Side-chain swaps in a nanobody against a Rathayibacter HTH protein

The target was an HTH psq-type domain-containing protein from an unclassified Rathayibacter.

Target sequence: MRLSDEQKTKLAAEYAAGGNIRQLAMSWGVSREAVRSALKQQHVPVRQVVLTENQLEDAASMKTRGWSLNQLGALYGVDPKTMKARLLARAQGSE

Starting nanobody, numbered sequentially along the chain: DVQLVESGGGLVQPGGSLRLSCAASESISGINNLAWYRQGPGEQRELVAVIIGVGLPLYADSVKGRFTISRDNAKNMVYLLMSNLRPEDTAVYYCNRPNGGPWGQGTQVTVSS

Structure prediction before any mutation:
């Protein structure tokens, strides 16, 4: 689905308001690549997603309470594979 | 910072229903993530539900299928419809943004026969 210039402007505003690329792709019904292209056209730099130690601790606690990797990925803006790797590395390092 | 004020709590019997409301001091149409948390007696505050973007809801397993989060941007409201309530749902419920501002007073929900 191709986004209009007006839609790209609105999408960029939602990104500025704190939306991550995964969330925007899901909510707009477009690919993550389409979201990135819209942000590039709007001259909006893509933020680096860096999970802090506190965020990883919260994510680990949520995982033990039954939150899925897909849900955590959507919340933090990382793919589920990355989320799994980060949680596994944290668990091994804590021992 | 937007202020979020919780209301709608009360005493309810097991199996009952309540709708919690969260009134925002400013427009929420530009706020991507809005959430409900709860804190039971002697417990840490935990995320219960979050509504992402225009309406993608996420739920804790303990409430999935029983609770519904929604938002009404025109009214600057966030809601949590709670059904089939259990004693384990007893807590103070808070509305906030993930990584958001200060916590409000919350609204007490007590599920007891």
């Amino acid at each position: 689905m191709r986004l209009s210039d007006e839609q790209k402007t609105k999408l960029a505003a939602e990104y500025a308001a704190g939306g991550n690329i995964r969330q925007l792709a899901m909510s707009w019904g477009v690919s993550r690549e389409a979201v990135r292209s819209a942000l590039k056209q709007q001259h909006v730099p893509v933020r680096q997603v860096v999970l802090t130690e506190n965020q990883l601790e919260d994510a680990a606690s949520m995982k033990t309470r039954g939150w899925s990797l897909n849900q955590l990925g959507a919340l933090y803006g990382v793919d589920p594979k990355t989320m799994k790797a980060r949680l596994l590395a944290r668990a091994q390092g804590s021992e | 910072d937007v202020q979020l004020v919780e209301s709608g709590g009360g005493l309810v019997q097991p199996g009952g229903s309540l709708r919690l409301s969260c009134a925002a001091s400013e427009s929420i149409s530009g706020i991507n993530n809005l959430a409900w948390y709860r804190q039971g007696p002697g417990e840490q505050r935990e995320l219960v539900a979050v509504i992402i973007g225009v309406g993608l809801p996420l739920y804790a397993d303990s409430v999935k299928g029983r609770f519904t989060i929604s938002r009404d941007n025109a009214k600057n409201m966030v809601y949590l419809l709670m059904s089939n309530l259990r004693p384990e749902d007893t807590a103070v419920y808070y509305c906030n943004r993930p990584n958001g501002g200060p916590w409000g007073q919350g609204t007490q929900v007590t599920v007891s026969s």

All structures, and all verdicts on whether a swap strengthened, weakened or maintained binding, were computed rather than measured.

The first variant, Asn32His + Pro98Phe + Asn99Arg, was a far better predicted binder than the starting nanobody, which could not be placed reliably on the target. In CDR1, His32 lay against target Glu14, Ala17, Gly18 and Gly19, where a helix runs into a loop, and its backbone hydrogen-bonded to that of Ala17. In CDR3, Phe98 met target Leu75 and Tyr76, natural partners for an aromatic ring, while Arg99 rested on target Gln55 and Tyr76. No swap could be credited alone, and all three were carried forward as the working design.

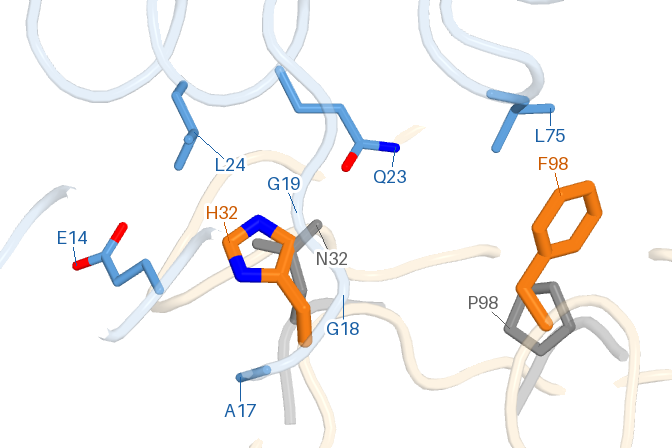
Asn32His and Pro98Phe, with old side chains in gray, new ones in orange, and target residues including Glu14, Ala17 and Leu75 in blue. Throughout, dashed lines are the polar contacts of just the one model drawn; the text follows the consensus of the predictions, so the two can differ.

Leu56Ser + Leu58His + Phe98Ile was strongly disfavored by the calculation. In CDR2, Leu56 had touched target Met26, and Leu58 had touched target Gln71 and Leu75. With both leucines made polar and the CDR3 ring gone, no dependable binding mode emerged, plausibly because too much hydrophobic contact was lost.

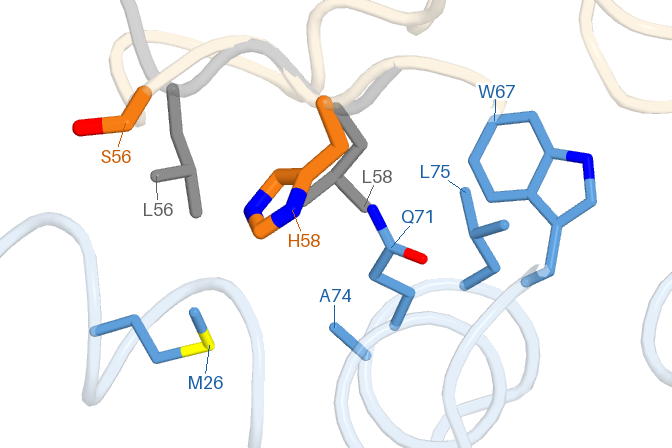
Leu56Ser and Leu58His overlaid on the earlier pose, near target Met26, Gln71 and Leu75.

His32Pro + Gly53Ser + Phe98Asp was predicted to be severely damaging. The complex could no longer be modelled with confidence. Proline restricts the backbone and lacks an amide hydrogen, so it may have upset the pairing with target Ala17, while aspartate offered a charge to the greasy patch at target Leu75 and Tyr76. Gly53, in CDR2, had made no consistent contact.

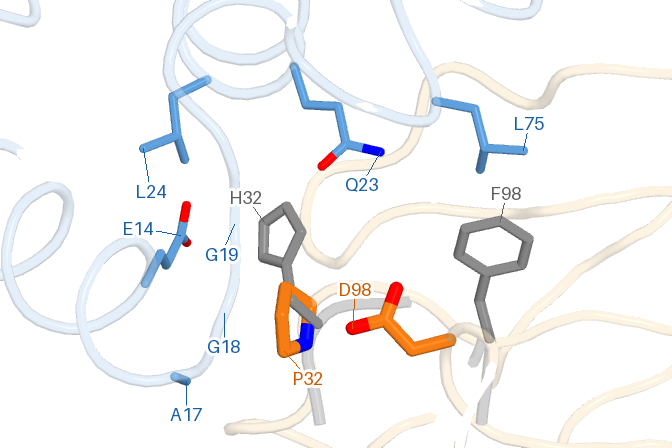
His32Pro and Phe98Asp with target Glu14, Ala17, Gly18 and Leu75.

Leu58Val + Phe98Tyr gave a much poorer predicted binder. Valine shortened the side chain that had reached target Gln71 and Leu75, and tyrosine added a hydroxyl to the ring beside target Leu75 and Tyr76. Both swaps were conservative, yet the nanobody's placement became uncertain, suggesting that at least one site demanded a close fit.

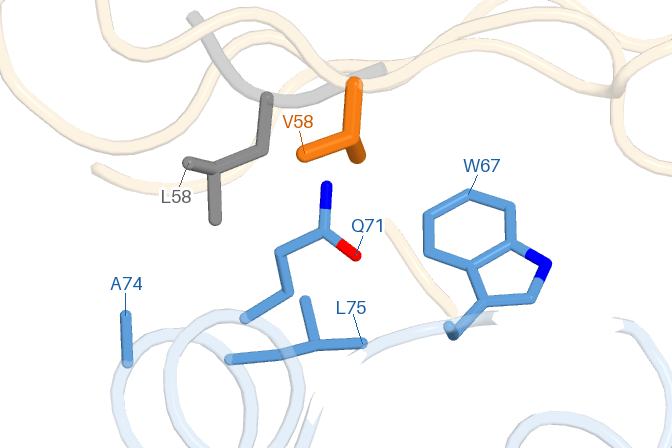
Leu58Val beside target Trp67, Gln71, Ala74 and Leu75.

The calculation disfavored Leu58Pro + Arg99Thr. The nanobody shifted, with Pro58 touching target Trp67 and Gln71 but no longer Leu75, and Thr99 finding no lasting partner. Binder Val50 reached target Trp67. Binder His32 gained a hydrogen bond to target Glu14 and contact with Leu24, but let go of Ala17 and Gly18, backbone bond included. Swaps in CDR2 and CDR3 had thus altered the seating of CDR1.

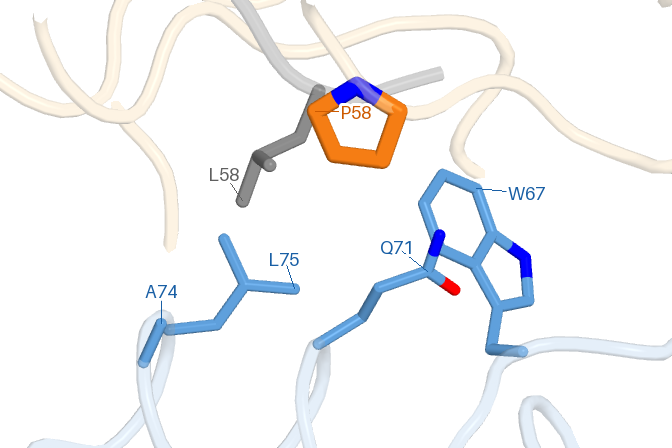
Leu58Pro among target Trp67, Gln71, Ala74 and Leu75.

Gly30Glu + Ile52Asp was predicted to be advantageous and became the working design. CDR1 position 30 only grazed target Ala17, before and after. In CDR2, Ile52 had leaned on target Gln23, whereas Asp52 hydrogen-bonded to target Ser27, whose hydroxyl suits a carboxylate. Binder Val54 settled against target Ser27 and Trp28, and binder Leu56 also reached Ser27, although binder Asp61 left target Gly66. The contacts pointed to a snugger CDR2 as the likely cause, though Asp52 was not tested alone.

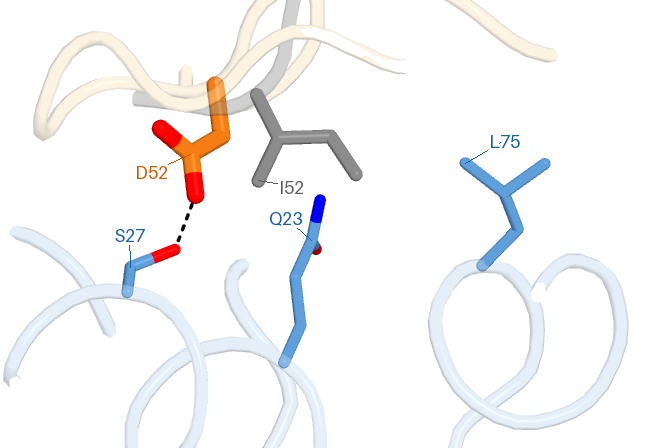
Ile52Asp with target Gln23, Ser27 and Leu75.

Glu30Ser + His32Asn + Arg99Pro was a far poorer predicted binder than this new working design. Ser30 stayed peripheral. Asn32 kept target Gly18 and hydrogen-bonded to Gln23, but lacked the histidine's broader packing and its backbone bond to Ala17. Arg99 had by now formed a salt bridge with target Asp58, whereas Pro99 merely brushed target Gln55 and Tyr76. Binder Phe98 gained target Met62, but CDR2 lost contact with target Trp28 and a backbone hydrogen bond to Gln71.

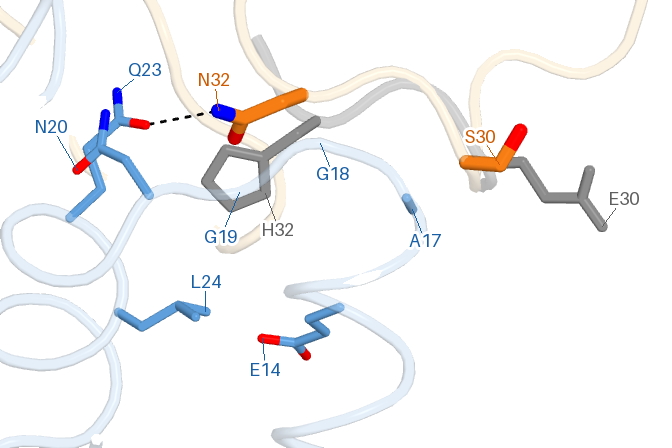
His32Asn and Glu30Ser near target Glu14, Ala17, Gly18 and Gln23.

Ile31Arg + Leu56Phe was heavily disfavored by the calculation, which found no convincing arrangement of the two proteins. In CDR1, Ile31 had scarcely reached target Ala17, while binder Leu56 had sat against target Met26 and Ser27. Either the long, charged arginine or the rigid phenyl ring may have been hard to accommodate.

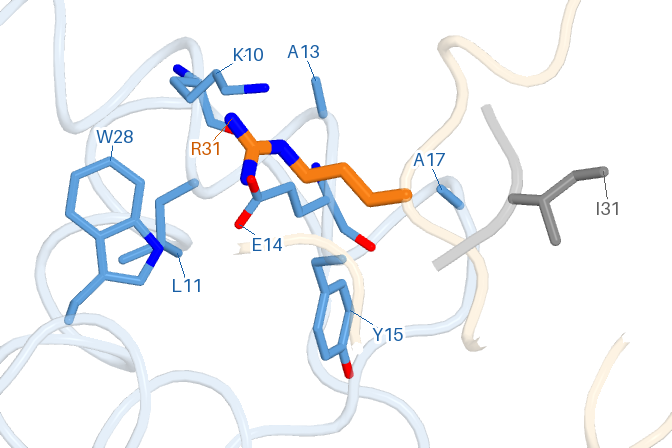
Ile31Arg superimposed on the earlier pose, near target Lys10, Glu14, Ala17 and Trp28.

For Glu30Tyr + His32Arg + Leu58His, the predicted damage was large, and no trustworthy pose remained. Binder position 30 had contributed little contact. Likelier causes were the loss of the compact His32 ring from target Glu14 and Ala17 to Gly19, or a polar histidine replacing the leucine on target Leu75.

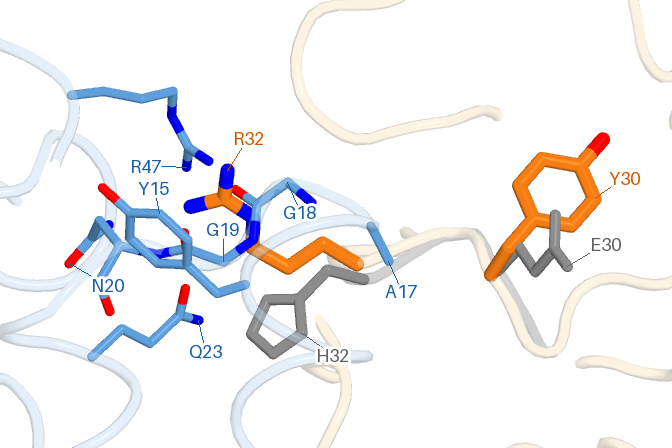
His32Arg and Glu30Tyr laid onto the earlier pose, with target Ala17, Gly18, Gly19 and Arg47.

Asn33Asp + Leu58Asn also made a much poorer predicted binder, with no well-defined position on the target. In CDR1, Asn33 had hydrogen-bonded to target Gln23; aspartate kept its shape but traded a hydrogen-bond donor for a charge. At binder position 58, asparagine roughly matched leucine in size but was probably too polar for target Leu75.

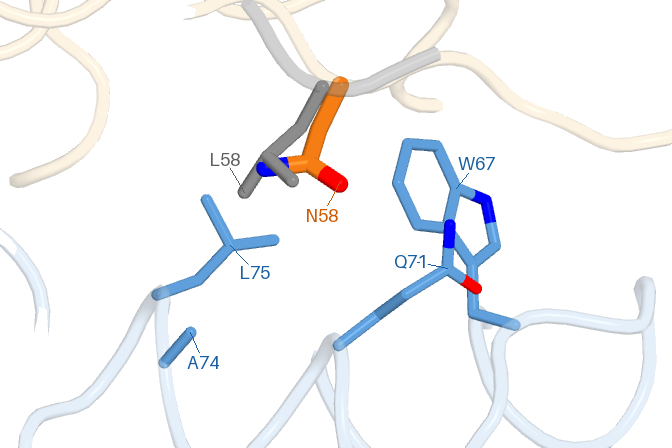
Leu58Asn next to target Trp67, Gln71, Ala74 and Leu75.

Leu58Val + Tyr59Glu was predicted to be highly damaging. Binder Leu58 had been resting on target Leu75, and Val58 touched Trp67 and Gln71 as well. Its CDR2 neighbor Glu59 retained the tyrosine's backbone hydrogen bond to target Gln71. These contacts did not explain the decline, but they belonged to a different overall pose.

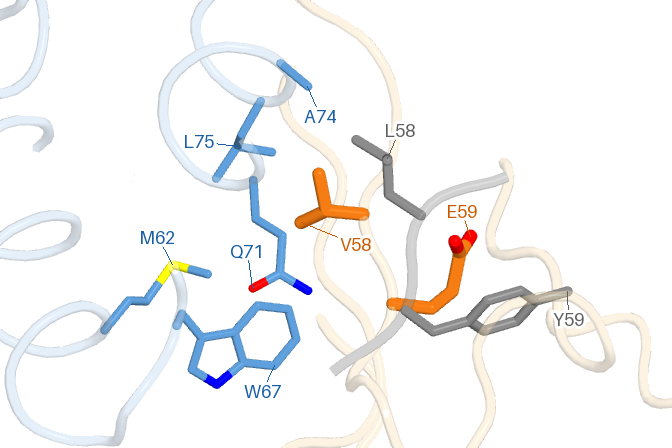
Leu58Val and Tyr59Glu with target Met62, Trp67, Gln71 and Leu75.

The calculation strongly disfavored Ile31Val + Asn33Asp and could not dock the variant reliably. Valine removed just a methyl group from a residue that hardly met target Ala17. Suspicion therefore fell more on Asp33, which again replaced the neutral amide bonded to target Gln23, although a role for Ile31 in shaping CDR1 could not be excluded.

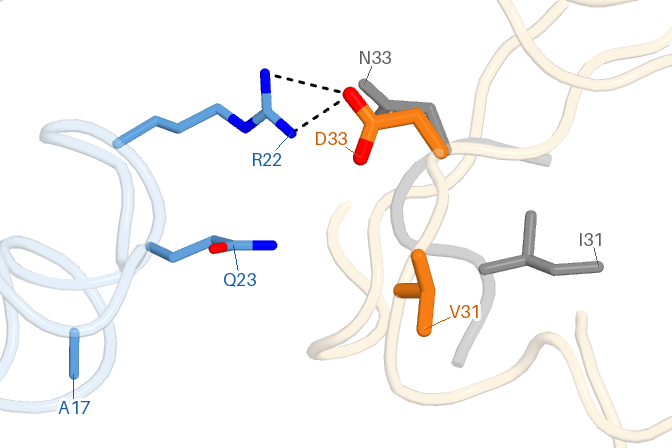
Asn33Asp and Ile31Val near target Ala17, Arg22 and Gln23.

Leu56Phe + Phe98Ile yielded a far poorer predicted binder, its pose unresolved. Both sites stayed hydrophobic, but a ring replaced the leucine on target Met26 and Ser27, and a branched chain replaced the ring on target Leu75 and Tyr76. Shape apparently mattered at one or both sites.

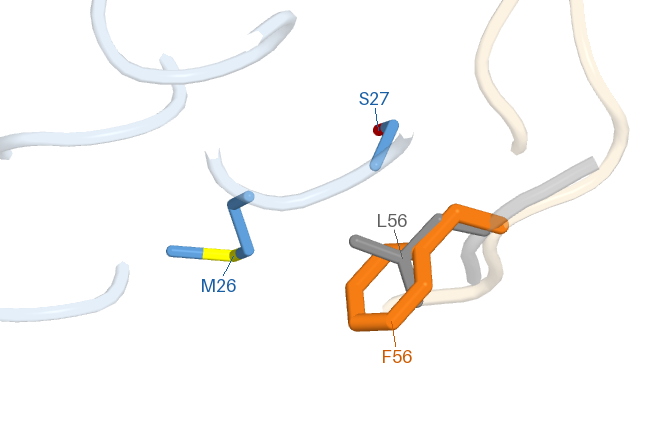
Leu56Phe overlaid on the earlier pose, beside target Met26 and Ser27.

Asn33Gln + Phe98Leu + Arg99Asn was predicted to be very damaging and gave no credible complex. Glutamine lengthened the amide that had bonded to target Gln23, leucine removed the aromatic face from target Leu75 and Tyr76, and asparagine could not form the salt bridge to target Asp58. Their separate effects could not be told apart.

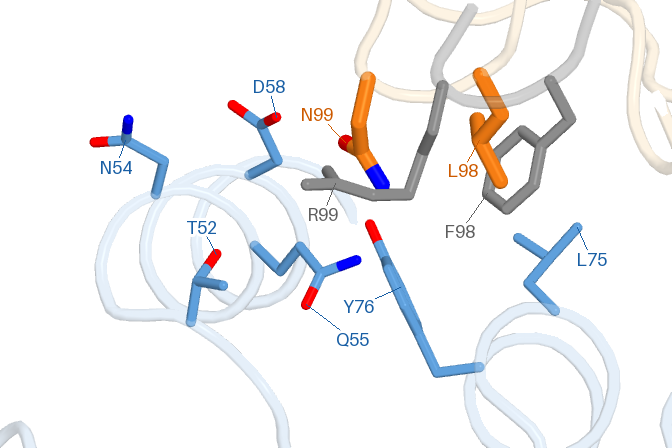
Arg99Asn and Phe98Leu with target Gln55, Asp58, Leu75 and Tyr76.

Glu30Arg + Leu56Thr was predicted to be tolerated, performing about as well as the working design, and was not carried forward. Despite the charge reversal, binder position 30 still only skimmed target Ala17. Thr56 exchanged the leucine's packing against target Met26 and Ser27 for a hydrogen bond to Ser27, seemingly an even trade.

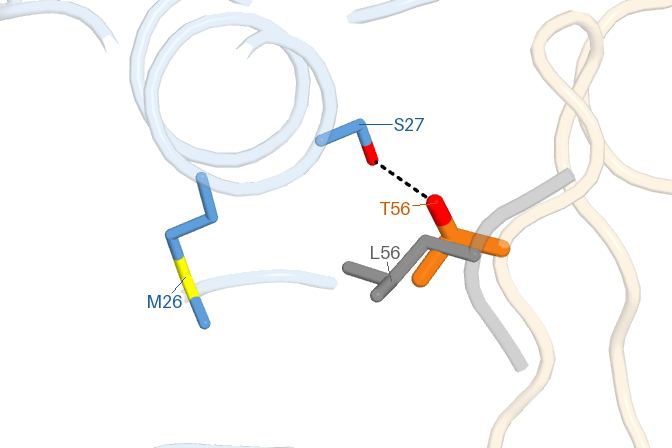
Leu56Thr beside target Met26 and Ser27.

Glu30Asn + Gly53Glu was sharply disfavored by the calculation. Asn30 had no persistent partner, and Glu53 grazed target Gly19 and Gln23 where glycine had grazed Glu14. Binder Leu58 and Phe98 picked up target Gln71 and Met62, respectively, but His32 lost its packing against target Ala17 and Gly18 along with its backbone bond. A side chain at position 53 may have nudged CDR1 out of place.

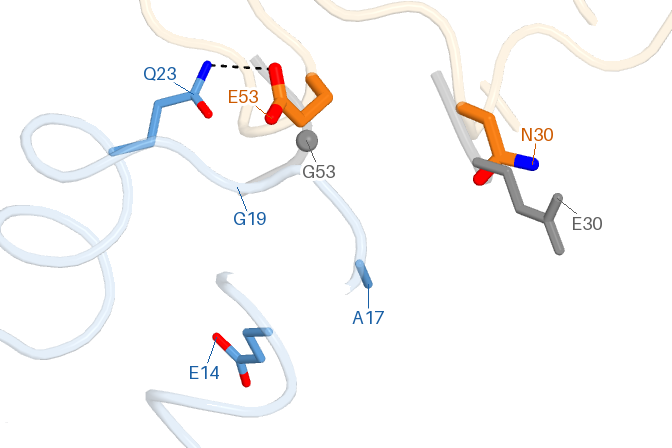
Gly53Glu and Glu30Asn near target Glu14, Ala17, Gly19 and Gln23.

Tyr59Phe + Arg99Glu was a better predicted binder and became the working design. Phe59 preserved the hydrogen bond to target Gln71, which ran through the backbone and needed no hydroxyl. Glu99 gave up the arginine's contact with target Tyr76 and salt bridge with target Asp58, but stayed against target Gln55 and hydrogen-bonded to it. That bond may have helped, though the contacts did not fully explain the gain and neither swap was isolated.

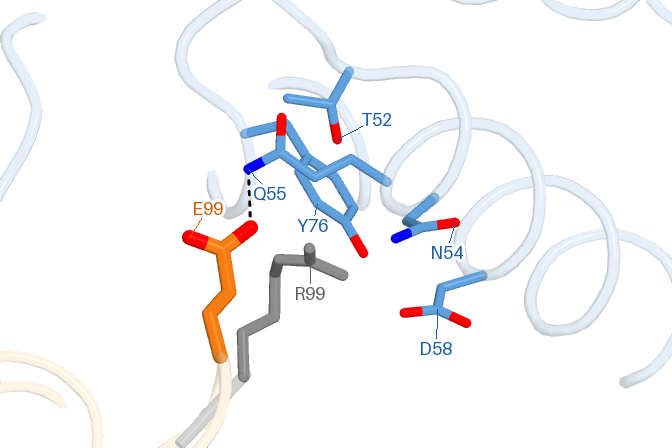
Arg99Glu with target Asn54, Gln55, Asp58 and Tyr76.

Asn33Thr + Gly53Thr was predicted to be severely damaging. Locally little changed, since Thr33 still hydrogen-bonded to target Gln23 and Thr53 still only brushed target Glu14. Binder His32, however, lost its hydrogen bond to Glu14 and both its backbone bond and packing with Ala17. As with Glu53, the harm may have come indirectly, through a displaced CDR1.

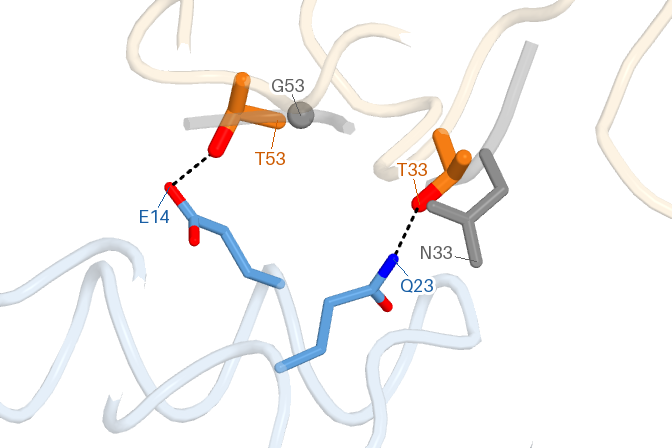
Asn33Thr and Gly53Thr beside target Glu14 and Gln23.

The best design overall carried Gly30Glu + Asn32His + Ile52Asp + Tyr59Phe + Pro98Phe + Asn99Glu. It was a far better predicted binder than the start, with a confidently modelled interface.

Final sequence: DVQLVESGGGLVQPGGSLRLSCAASESISEIHNLAWYRQGPGEQRELVAVIDGVGLPLFADSVKGRFTISRDNAKNMVYLLMSNLRPEDTAVYYCNRFEGGPWGQGTQVTVSS

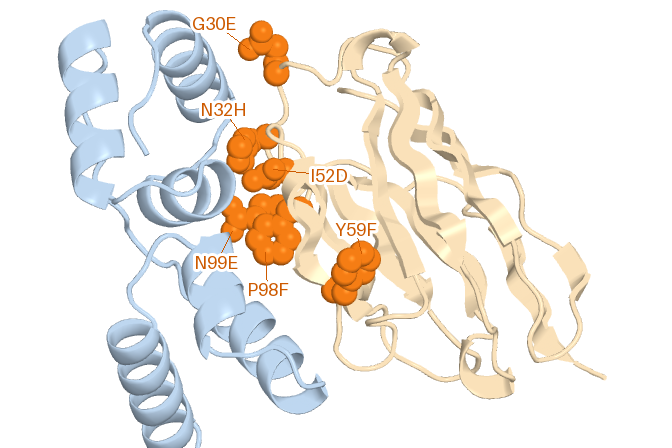
The whole final complex, with the target in pale blue, the binder in pale orange, and side chains that differ from the start as orange spheres.

The predictions favored a binder that covered target Leu75 with the hydrophobic Val50, Leu58 and Phe98, the last also meeting target Tyr76. In CDR1, they favored histidine at 32, bonded to target Glu14 and the Ala17 backbone, and the short, neutral Asn33 facing target Gln23. In CDR2, Asp52 supplied a hydrogen bond to target Ser27, while Val54 and Leu56 lay along target Met26 to Trp28. Aromatic Phe59 held target Gln71 through its backbone, and in CDR3 Glu99 offered a polar partner to target Gln55. The framework took part too, with Glu46 forming a salt bridge to target Arg65, Leu47 against target Met62 and Trp67, and Ala60 against Trp67.

The calculations left room for either charge at binder position 30, threonine at 56, and arginine as well as glutamate at 99. They disfavored every variant that replaced His32, Asn33, Gly53, Leu58 or Phe98, as well as those that altered Ile31 or put phenylalanine at 56. Because swaps always came in groups, these were patterns rather than proofs for single positions. The changes to avoid appeared to be reshaping or adding polarity to the side chains on target Leu75, adding bulk at binder position 53, and anything that pulled His32 away from target Ala17.